# Tuning a minibinder against a bacterial hemerythrin

The target in this design run was a putative hemerythrin from the bacterium Terasakiella.

Target sequence: MSFKWQESMSVGISVVDDDHKKLIAMIEQFRGLVDTLNEKSEKEAAIELDQVFYLLHDFTKTHFRREEMIMKALKYPDVKRHVVLHQELIKQLMTAYGKFKEERTKGNLQGPINELATLLNQWIVNHILQEDLQLKRMKKPTA

Starting minibinder, 83 residues: DDEDEEERIERLARRFREAFDEGVERIVEEVGGDDIDRVFERLIRYFVERRGIDDIDDDAEDVLYLRFVRLWDRFRRRRRRRR

Modelled complex:
Amino acid sequence: MSFKWQESMSVGISVVDDDHKKLIAMIEQFRGLVDTLNEKSEKEAAIELDQVFYLLHDFTKTHFRREEMIMKALKYPDVKRHVVLHQELIKQLMTAYGKFKEERTKGNLQGPINELATLLNQWIVNHILQEDLQLKRMKKPTA
Amino acid sequence: DDEDEEERIERLARRFREAFDEGVERIVEEVGGDDIDRVFERLIRYFVERRGIDDIDDDAEDVLYLRFVRLWDRFRRRRRRRR
Repeated sequence: MSFKWQESMSVGISVVDDDHKKLIAMIEQFRGLVDTLNEKSEKEAAIELDQVFYLLHDFTKTHFRREEMIMKALKYPDVKRHVVLHQELIKQLMTAYGKFKEERTKGNLQGPINELATLLNQWIVNHILQEDLQLKRMKKPTA
Repeated sequence: DDEDEEERIERLARRFREAFDEGVERIVEEVGGDDIDRVFERLIRYFVERRGIDDIDDDAEDVLYLRFVRLWDRFRRRRRRRR
């Protein structure tokens, strides 16, 4: 269930690896809050979730900007497709969070927040393991 | 023209390395060490001001950022070894 950074996930670029470690930590913090929702008042839980989510959103945008600069400098093939994937992930995250906030005003927390946690896990797996590992191949110039 | 532009950027990257070597330790202390983007921003300002470079276009900035990240990796590794 929980996702931990492993050395096999390294792309060989420390700023990207550090960002990935922090993204994993922030997603696990969010999941930890979800797991303890019933131990807090709804108001207290909502404040903490909003706080972690906005930090995650802001950090994700910053990480994507750094990654895009690196990809352009490396002349990574299909940078434009990768930029579009980043934009779509941000939109998906904001849409899922908006749905959560709307359902929260109706007293419905568990279903929508579990959907958001699932989206974050799927996003981190696809982004780190499938897309960003391609950067590892760019360390050696190819003809 | 692409070869001229690539060579211009490579010359900038070499001179940027000199600016990094001269200023990174002081700038890291000023920033607090963990905000890599703030270190890069201040190092670029130092590079521009000290070398009289009028403007760095987007393509050059991307290449300088990658160069900075690689220098930063080596810098951090050297600091860990001293401990």

The site was a largely helical surface where the target's hydrophobic Val15, Met69, Ile70, Ala73 and Leu74 lay alongside the charged Asp18, Arg66, Lys72 and Lys75. The binder met it mainly through helix 3, with help from helices 1 and 2.

A script chose the changes, and each variant was built on and compared with the best design so far, called the working design. All structures and outcomes were computed, so experiments might tell a different story.

## 1. D62S and R67A

On binder helix 3, Asp62 rested against the target's Lys72, while Arg67 had no lasting partner on the target. Predicted affinity increased greatly, and the variant became the working design. Ser62 fitted against target Met69, Lys72 and Ala73, and Ala67 stayed out of contact. A small, neutral residue may sit more comfortably on this partly hydrophobic patch, although neither change was tested alone.

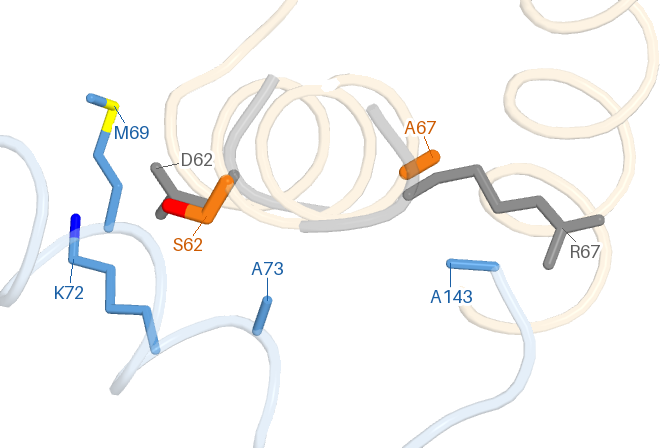
D62S and R67A with target Met69, Lys72, Ala73 and Ala143; old side chains are gray, new ones orange and target residues blue. Each close-up shows one of several predicted models, with close polar atoms joined by dashes; the text goes by what most predictions agree on, which may be fewer bonds.

## 2. E6L and E61S

Glu6, on binder helix 1, formed a salt bridge with target Lys75, and Glu61, on helix 3, grazed target Arg65. The pair of changes was computed to be unfavorable and was dropped. Leu6 held no contact, and Ser61 only brushed target Met69. Leucine cannot pair with a positive charge, making the lost bridge a plausible cause.

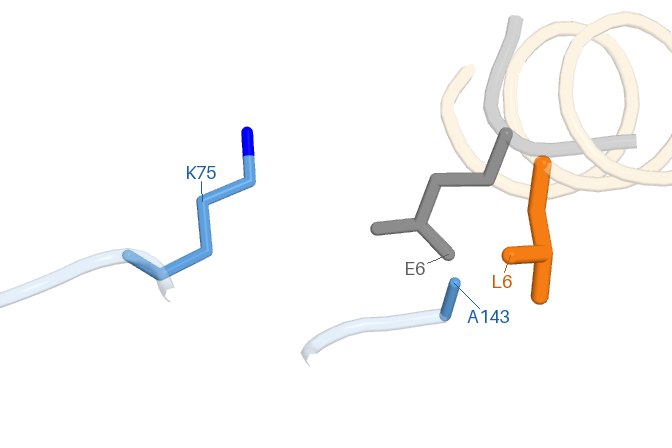
E6L with target Lys75 and Ala143.

## 3. E6D and D37E

Both changes altered the length of an acidic side chain: Glu6 paired with target Lys75, and Asp37, on helix 2, with target Arg66. The variant underperformed in silico and was set aside. Glu37 kept its salt bridge and also reached target Thr62, but Asp6 lost its partner. Aspartate, one carbon shorter, probably lacked the reach.

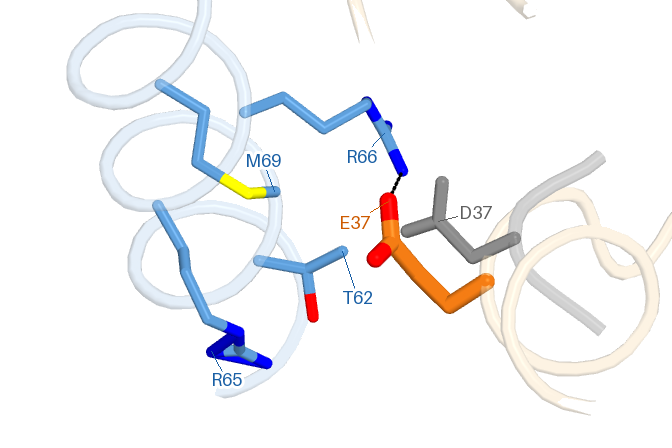
D37E with target Thr62, Arg65, Arg66 and Met69.

## 4. Y65F

Tyr65, on helix 3, lay against the target's Arg66, Met69 and Ile70. The modelled interface improved when its hydroxyl was removed, and Phe65 was carried forward. The ring kept the same neighbors, though binder Ser62 lost touch with target Lys72. A purely nonpolar ring likely suits methionine and isoleucine better, since a hydroxyl is costly to pull out of water.

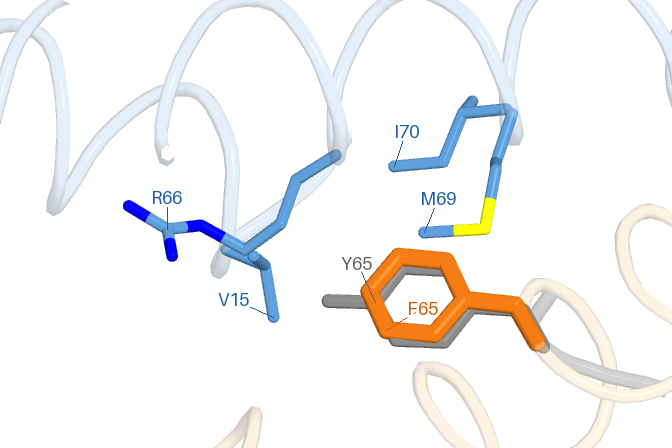
Y65F with target Val15, Arg66, Met69 and Ile70.

## 5. E10V, S62T and L66W

On helix 3, Ser62 touched target Met69, and Leu66 nestled against target Ala73 and Leu74. Glu10, on helix 1, had no stable contact. The combination was predicted to be severely damaging and was discarded. The binder could no longer be placed reliably, leaving no contacts to interpret. Tryptophan may have been too bulky for leucine's space, but the other changes could have contributed.

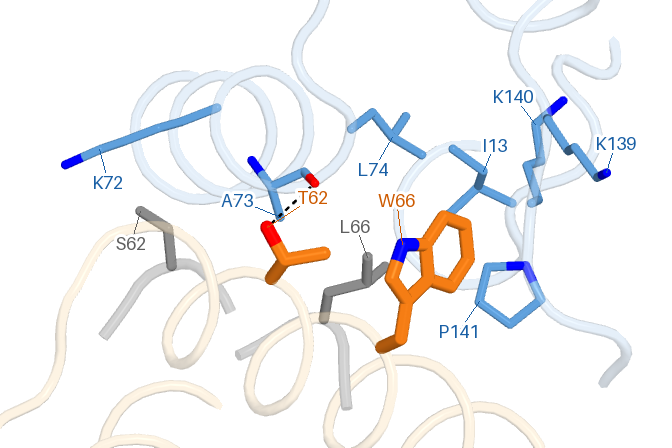
L66W and S62T with target residues including Ile13, Lys72, Ala73 and Leu74.

## 6. V69A and W72L

Val69 sat against target Val15, whereas Trp72, a turn further along helix 3, did not consistently meet the target. Predicted affinity decreased sharply, so the working design stood. No dependable binding arrangement emerged. Trimming valine to alanine may have opened a hydrophobic gap, though the tryptophan could also have mattered to the binder's own fold.

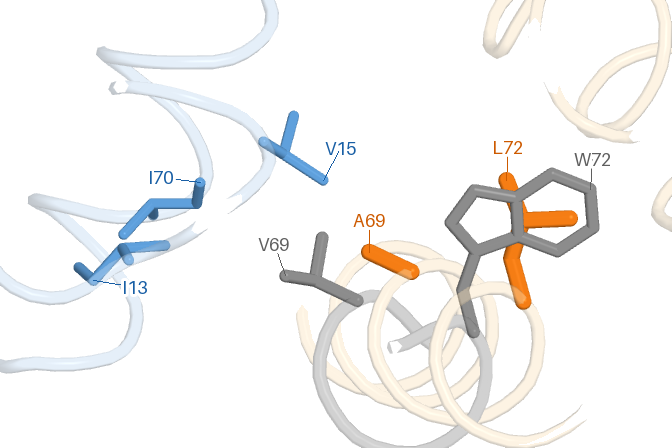
V69A and W72L laid onto the earlier design's pose, with target Ile13, Val15 and Ile70.

## 7. E61L, V63L and F65E

Along helix 3, Glu61 leaned on target Met69, Val63 skimmed Ala73, and Phe65 covered Arg66, Met69 and Ile70. This variant underperformed badly in silico and was not kept. Its position on the target became uncertain. F65E is the natural suspect, because it put a charge where a ring had covered nonpolar side chains, but its effect was not isolated.

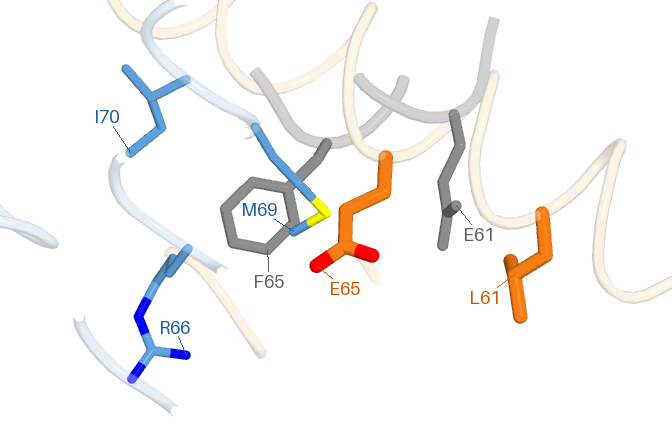
F65E and E61L with target Arg66, Met69 and Ile70.

## 8. Y46R and R74E

Neither Tyr46 on helix 2 nor Arg74 on helix 3 had a persistent target contact. The changes were predicted to be tolerated, with no clear gain, and were not adopted. The new residues also stayed clear of the target, which probably explains why such different chemistry mattered so little.

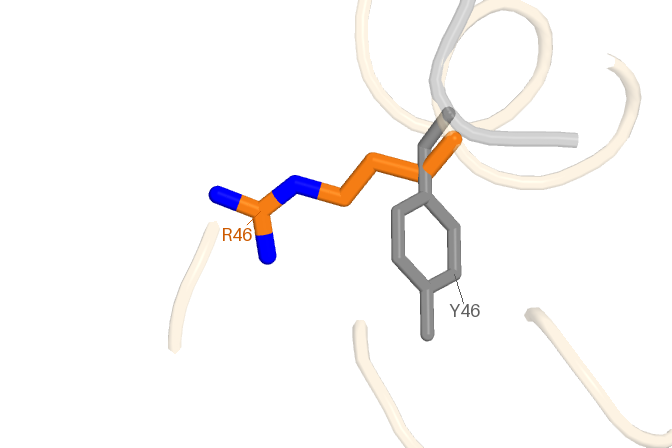
Y46R, with no target residue near enough to draw.

## 9. V69A and R80A

Val69, the partner of target Val15, was shortened again, now together with Arg80, a helix 3 residue outside the interface. The result was computed to be strongly unfavorable, and both changes were dropped. Once more, the binder found no trustworthy placement. Two similar losses sharing V69A suggest that valine's hydrophobic bulk was important, even without a test of that change alone.

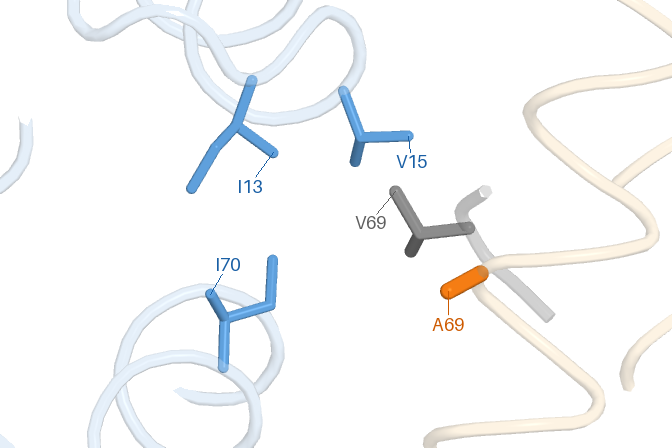
V69A laid onto the earlier design's pose, with target Ile13, Val15 and Ile70.

## 10. R74E

This variant reversed only the charge of binder Arg74, which was not engaging the target. Predicted affinity was essentially unchanged, and arginine stayed. Glu74 found no partner either, in agreement with variant 8.

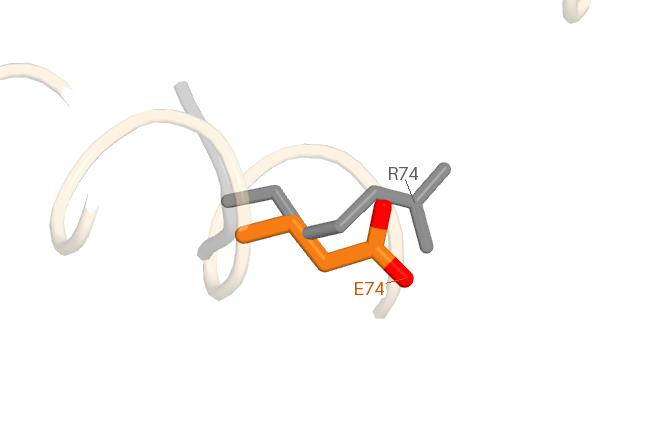
R74E, with no target residue near enough to draw.

## 11. E6K, E61R and S62N

Binder Glu6 was bridged to target Lys75, while Glu61 and Ser62 both lay against target Met69. The modelled interface deteriorated, and the variant was rejected. Lys6 made no stable contact, Arg61 only grazed Met69, and binder Asp37 lost its packing against target Arg66. Asn62 added contacts with target Lys72 and Ala73, and binder Val63 settled against Ala73. Placing positive charges near an already basic surface may have outweighed those gains.

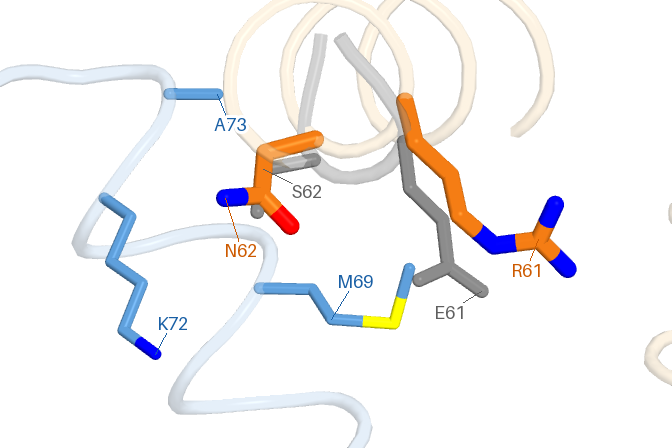
S62N and E61R with target Met69, Lys72 and Ala73.

## 12. A19I, D55E and V63A

Ala19 on helix 1 and Asp55 in a loop lay outside the interface, and Val63 on helix 3 lightly touched target Ala73. The variant outperformed the working design in silico and replaced it. Ala63 still just brushed Ala73, and Ile19 and Glu55 gained no partners, so the contacts do not explain the improvement.

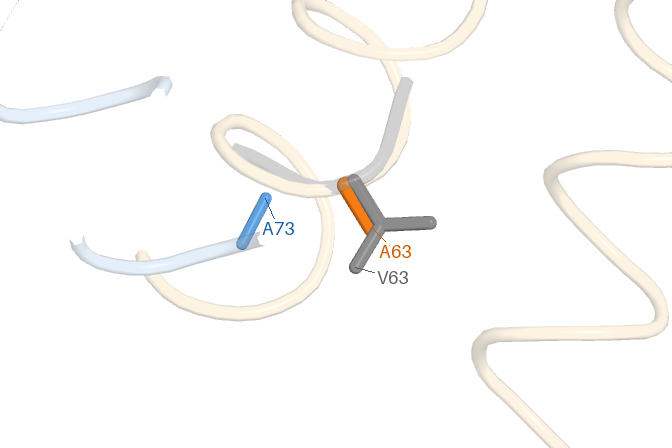
V63A with target Ala73.

## 13. E6S, D37S and D59G

In this working design, Glu6 only skimmed target Lys75, while Asp37 and helix 3's Asp59 formed salt bridges with target Arg66 and Lys72, respectively. Removing all three acids was predicted to be highly damaging, and they were retained. Ser37 managed a hydrogen bond to Arg66, but Ser6 and Gly59 were disengaged. Lost charge pairing is the likely reason, and glycine may also have loosened the helix.

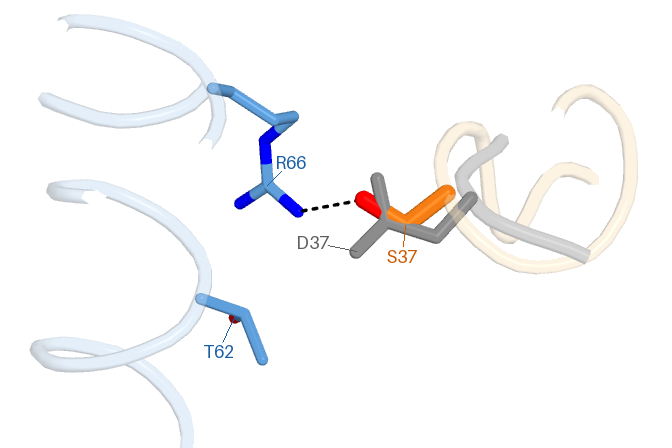
D37S with target Thr62 and Arg66.

## 14. E6Q, D59E and S62Q

Glu6 had a faint contact with target Lys75, Asp59 paired with target Lys72, and Ser62 fitted against target Met69 and Lys72. Predicted affinity decreased steeply, and nothing was carried forward. None of the new residues kept a regular contact. Longer side chains at 59 and 62 may have spoiled a close fit, even though Glu59 preserved the charge.

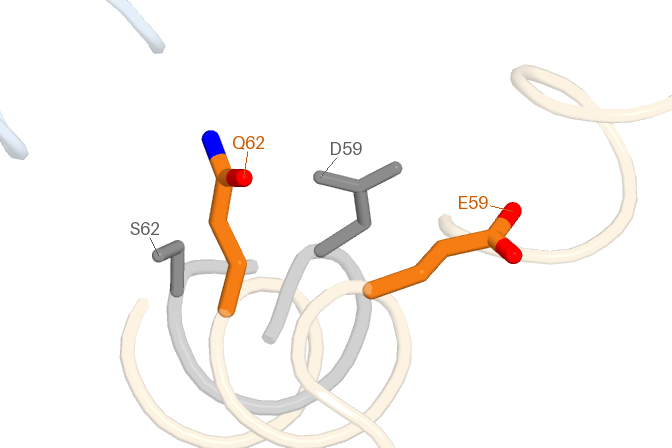
S62Q and D59E, with the old binder laid onto the new pose and no target residue near enough to draw.

## 15. D58E

Asp58, near the start of helix 3, was just within reach of target Lys72. Lengthening it was computed to be about neutral, so the working design stayed as it was. Glu58 did form a salt bridge with Lys72. Such surface pairs often yield little, and the cost of shedding water and ordering flexible side chains may have cancelled the attraction.

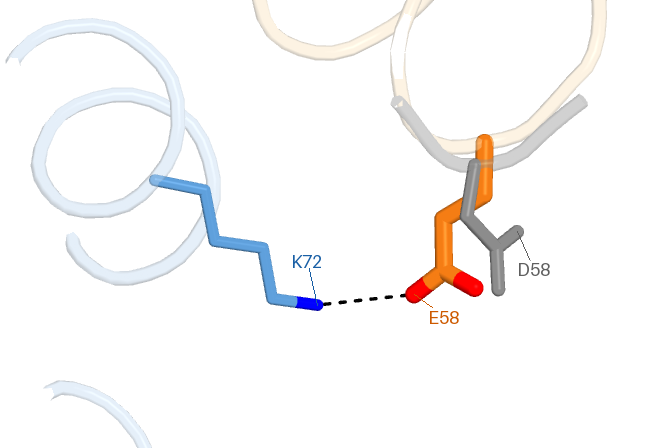
D58E with target Lys72.

## 16. E6Y and A63L

Binder Glu6 and Ala63 made glancing contacts with target Lys75 and Ala73, respectively. The variant underperformed in silico and was left behind. Leu63 pressed more fully against Ala73, but Tyr6 had no lasting partner. The extra packing perhaps could not make up for removing a negative charge near Lys75.

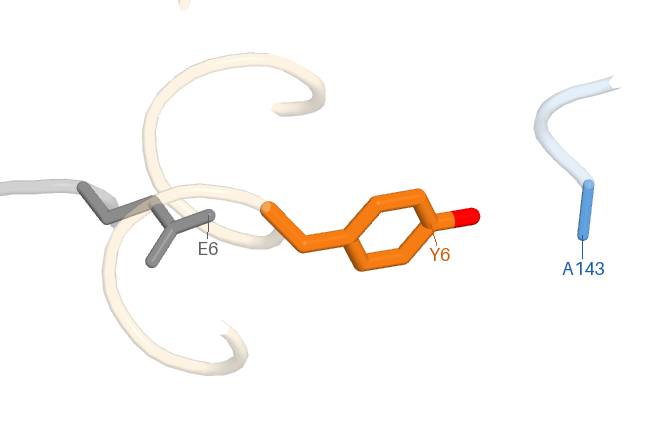
E6Y, with the old binder laid onto the new pose and target Ala143 shown.

## 17. E6L and D58T

These changes removed acids at the fringe of the interface, Glu6 near target Lys75 and Asp58 near target Lys72. Together they were computed to be unfavorable, and neither was kept. Thr58 hydrogen-bonded to Lys72, while Leu6 again fell out of contact. Even loosely placed acids may help, since opposite charges attract beyond touching distance.

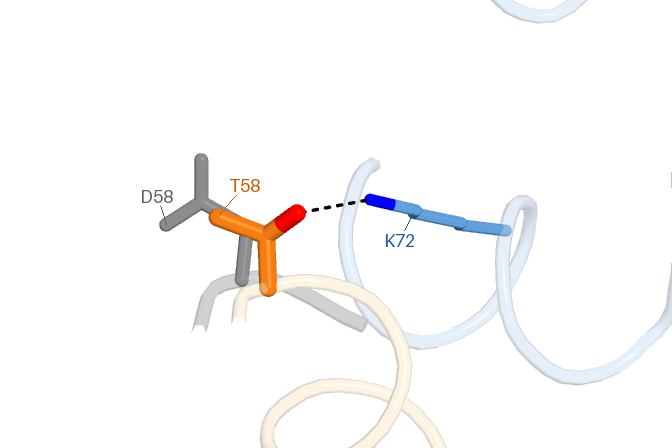
D58T with target Lys72.

## 18. A63R and R70I

On helix 3, Ala63 scarcely reached target Ala73, and Arg70 only brushed target Leu74. The changes were predicted to be advantageous and entered the working design. Ile70 lay against Pro141, Thr142 and Ala143 in the target's C-terminal tail, and Arg63 hydrogen-bonded to the backbone of Ala143. Binder Leu66, Leu71 and Asp73 also gained packing against target Pro141, Ala143 and Ser14, respectively. Extending the interface onto the tail probably helped, though the credit cannot be divided between the changes.

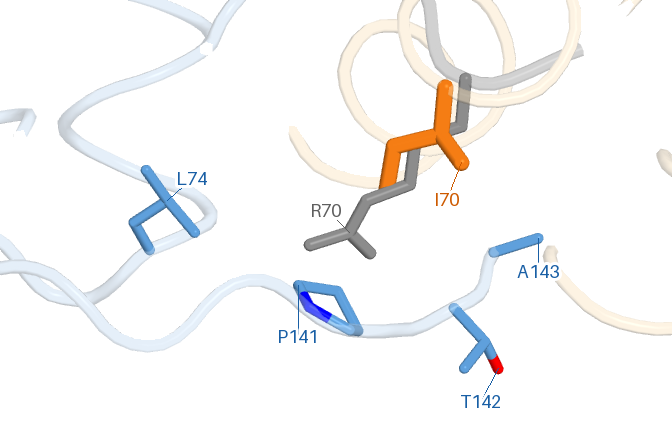
R70I with target Leu74, Pro141, Thr142 and Ala143.

## 19. E6D, R17K and L66I

On helix 1, Glu6 was again bridged to target Lys75, and Arg17 hydrogen-bonded to the backbone of target Ala143. Leu66 sat against target Ala73, Leu74 and Pro141. The modelled interface deteriorated greatly, and the variant was discarded. Asp6 only grazed Lys75, Lys17 lost the hydrogen bond, and Ile66 traded Leu74 for target Ile70. Binder Arg63 gained a bond to the backbone of target Thr142. These positions may depend on exact reach and branching, which even conservative swaps alter.

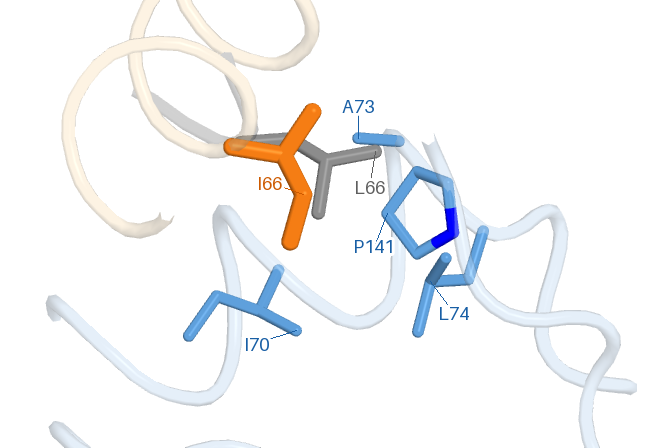
L66I with target Ile70, Ala73, Leu74 and Pro141.

## What this target wants from a binder

Variant 18 was the best design, far outperforming the start in silico with a confidently predicted interface. It carried A19I, D55E, D62S, V63R, Y65F, R67A and R70I.

Final sequence: DDEDEEERIERLARRFREIFDEGVERIVEEVGGDDIDRVFERLIRYFVERRGIDEIDDDAESRLFLAFVILWDRFRRRRRRRR

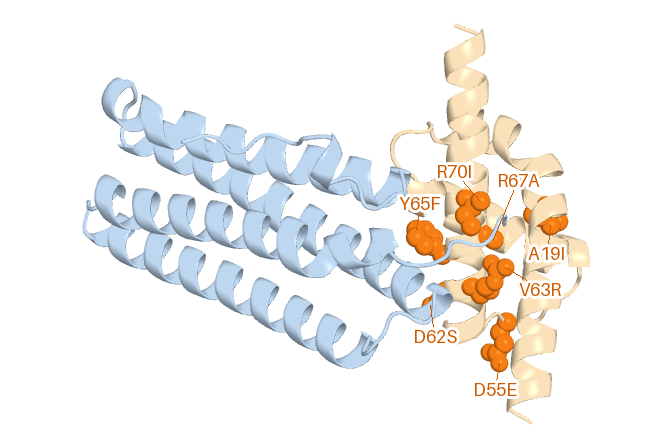
The final complex, with the target pale blue, the binder pale orange and side chains that differ from the start as orange spheres.

The predictions favored a hydrophobic stripe on binder helix 3: phenylalanine at 65 against target Arg66, Met69 and Ile70, leucine at 66 against Ala73 and Leu74, and valine at 69 against Val15. Of the gains, only Y65F was isolated. In combination with other changes, the predictions also favored a small serine at 62, and isoleucine at 70 with arginine at 63 to engage the target's tail.

Around that stripe, they favored complementary charges, with binder Glu6 facing target Lys75 and Asp37 facing Arg66. Every variant that replaced Glu6 lost predicted affinity, although each carried other changes. Binder Asp73 and Arg76 held target Ser14 and Asp18 but were never varied.

The changes to avoid, judging from these combined variants, were charge at 65, tryptophan or isoleucine at 66, alanine at 69, and the removal or reversal of acids facing the target's basic residues. An added salt bridge or packing contact did not by itself ensure higher predicted affinity.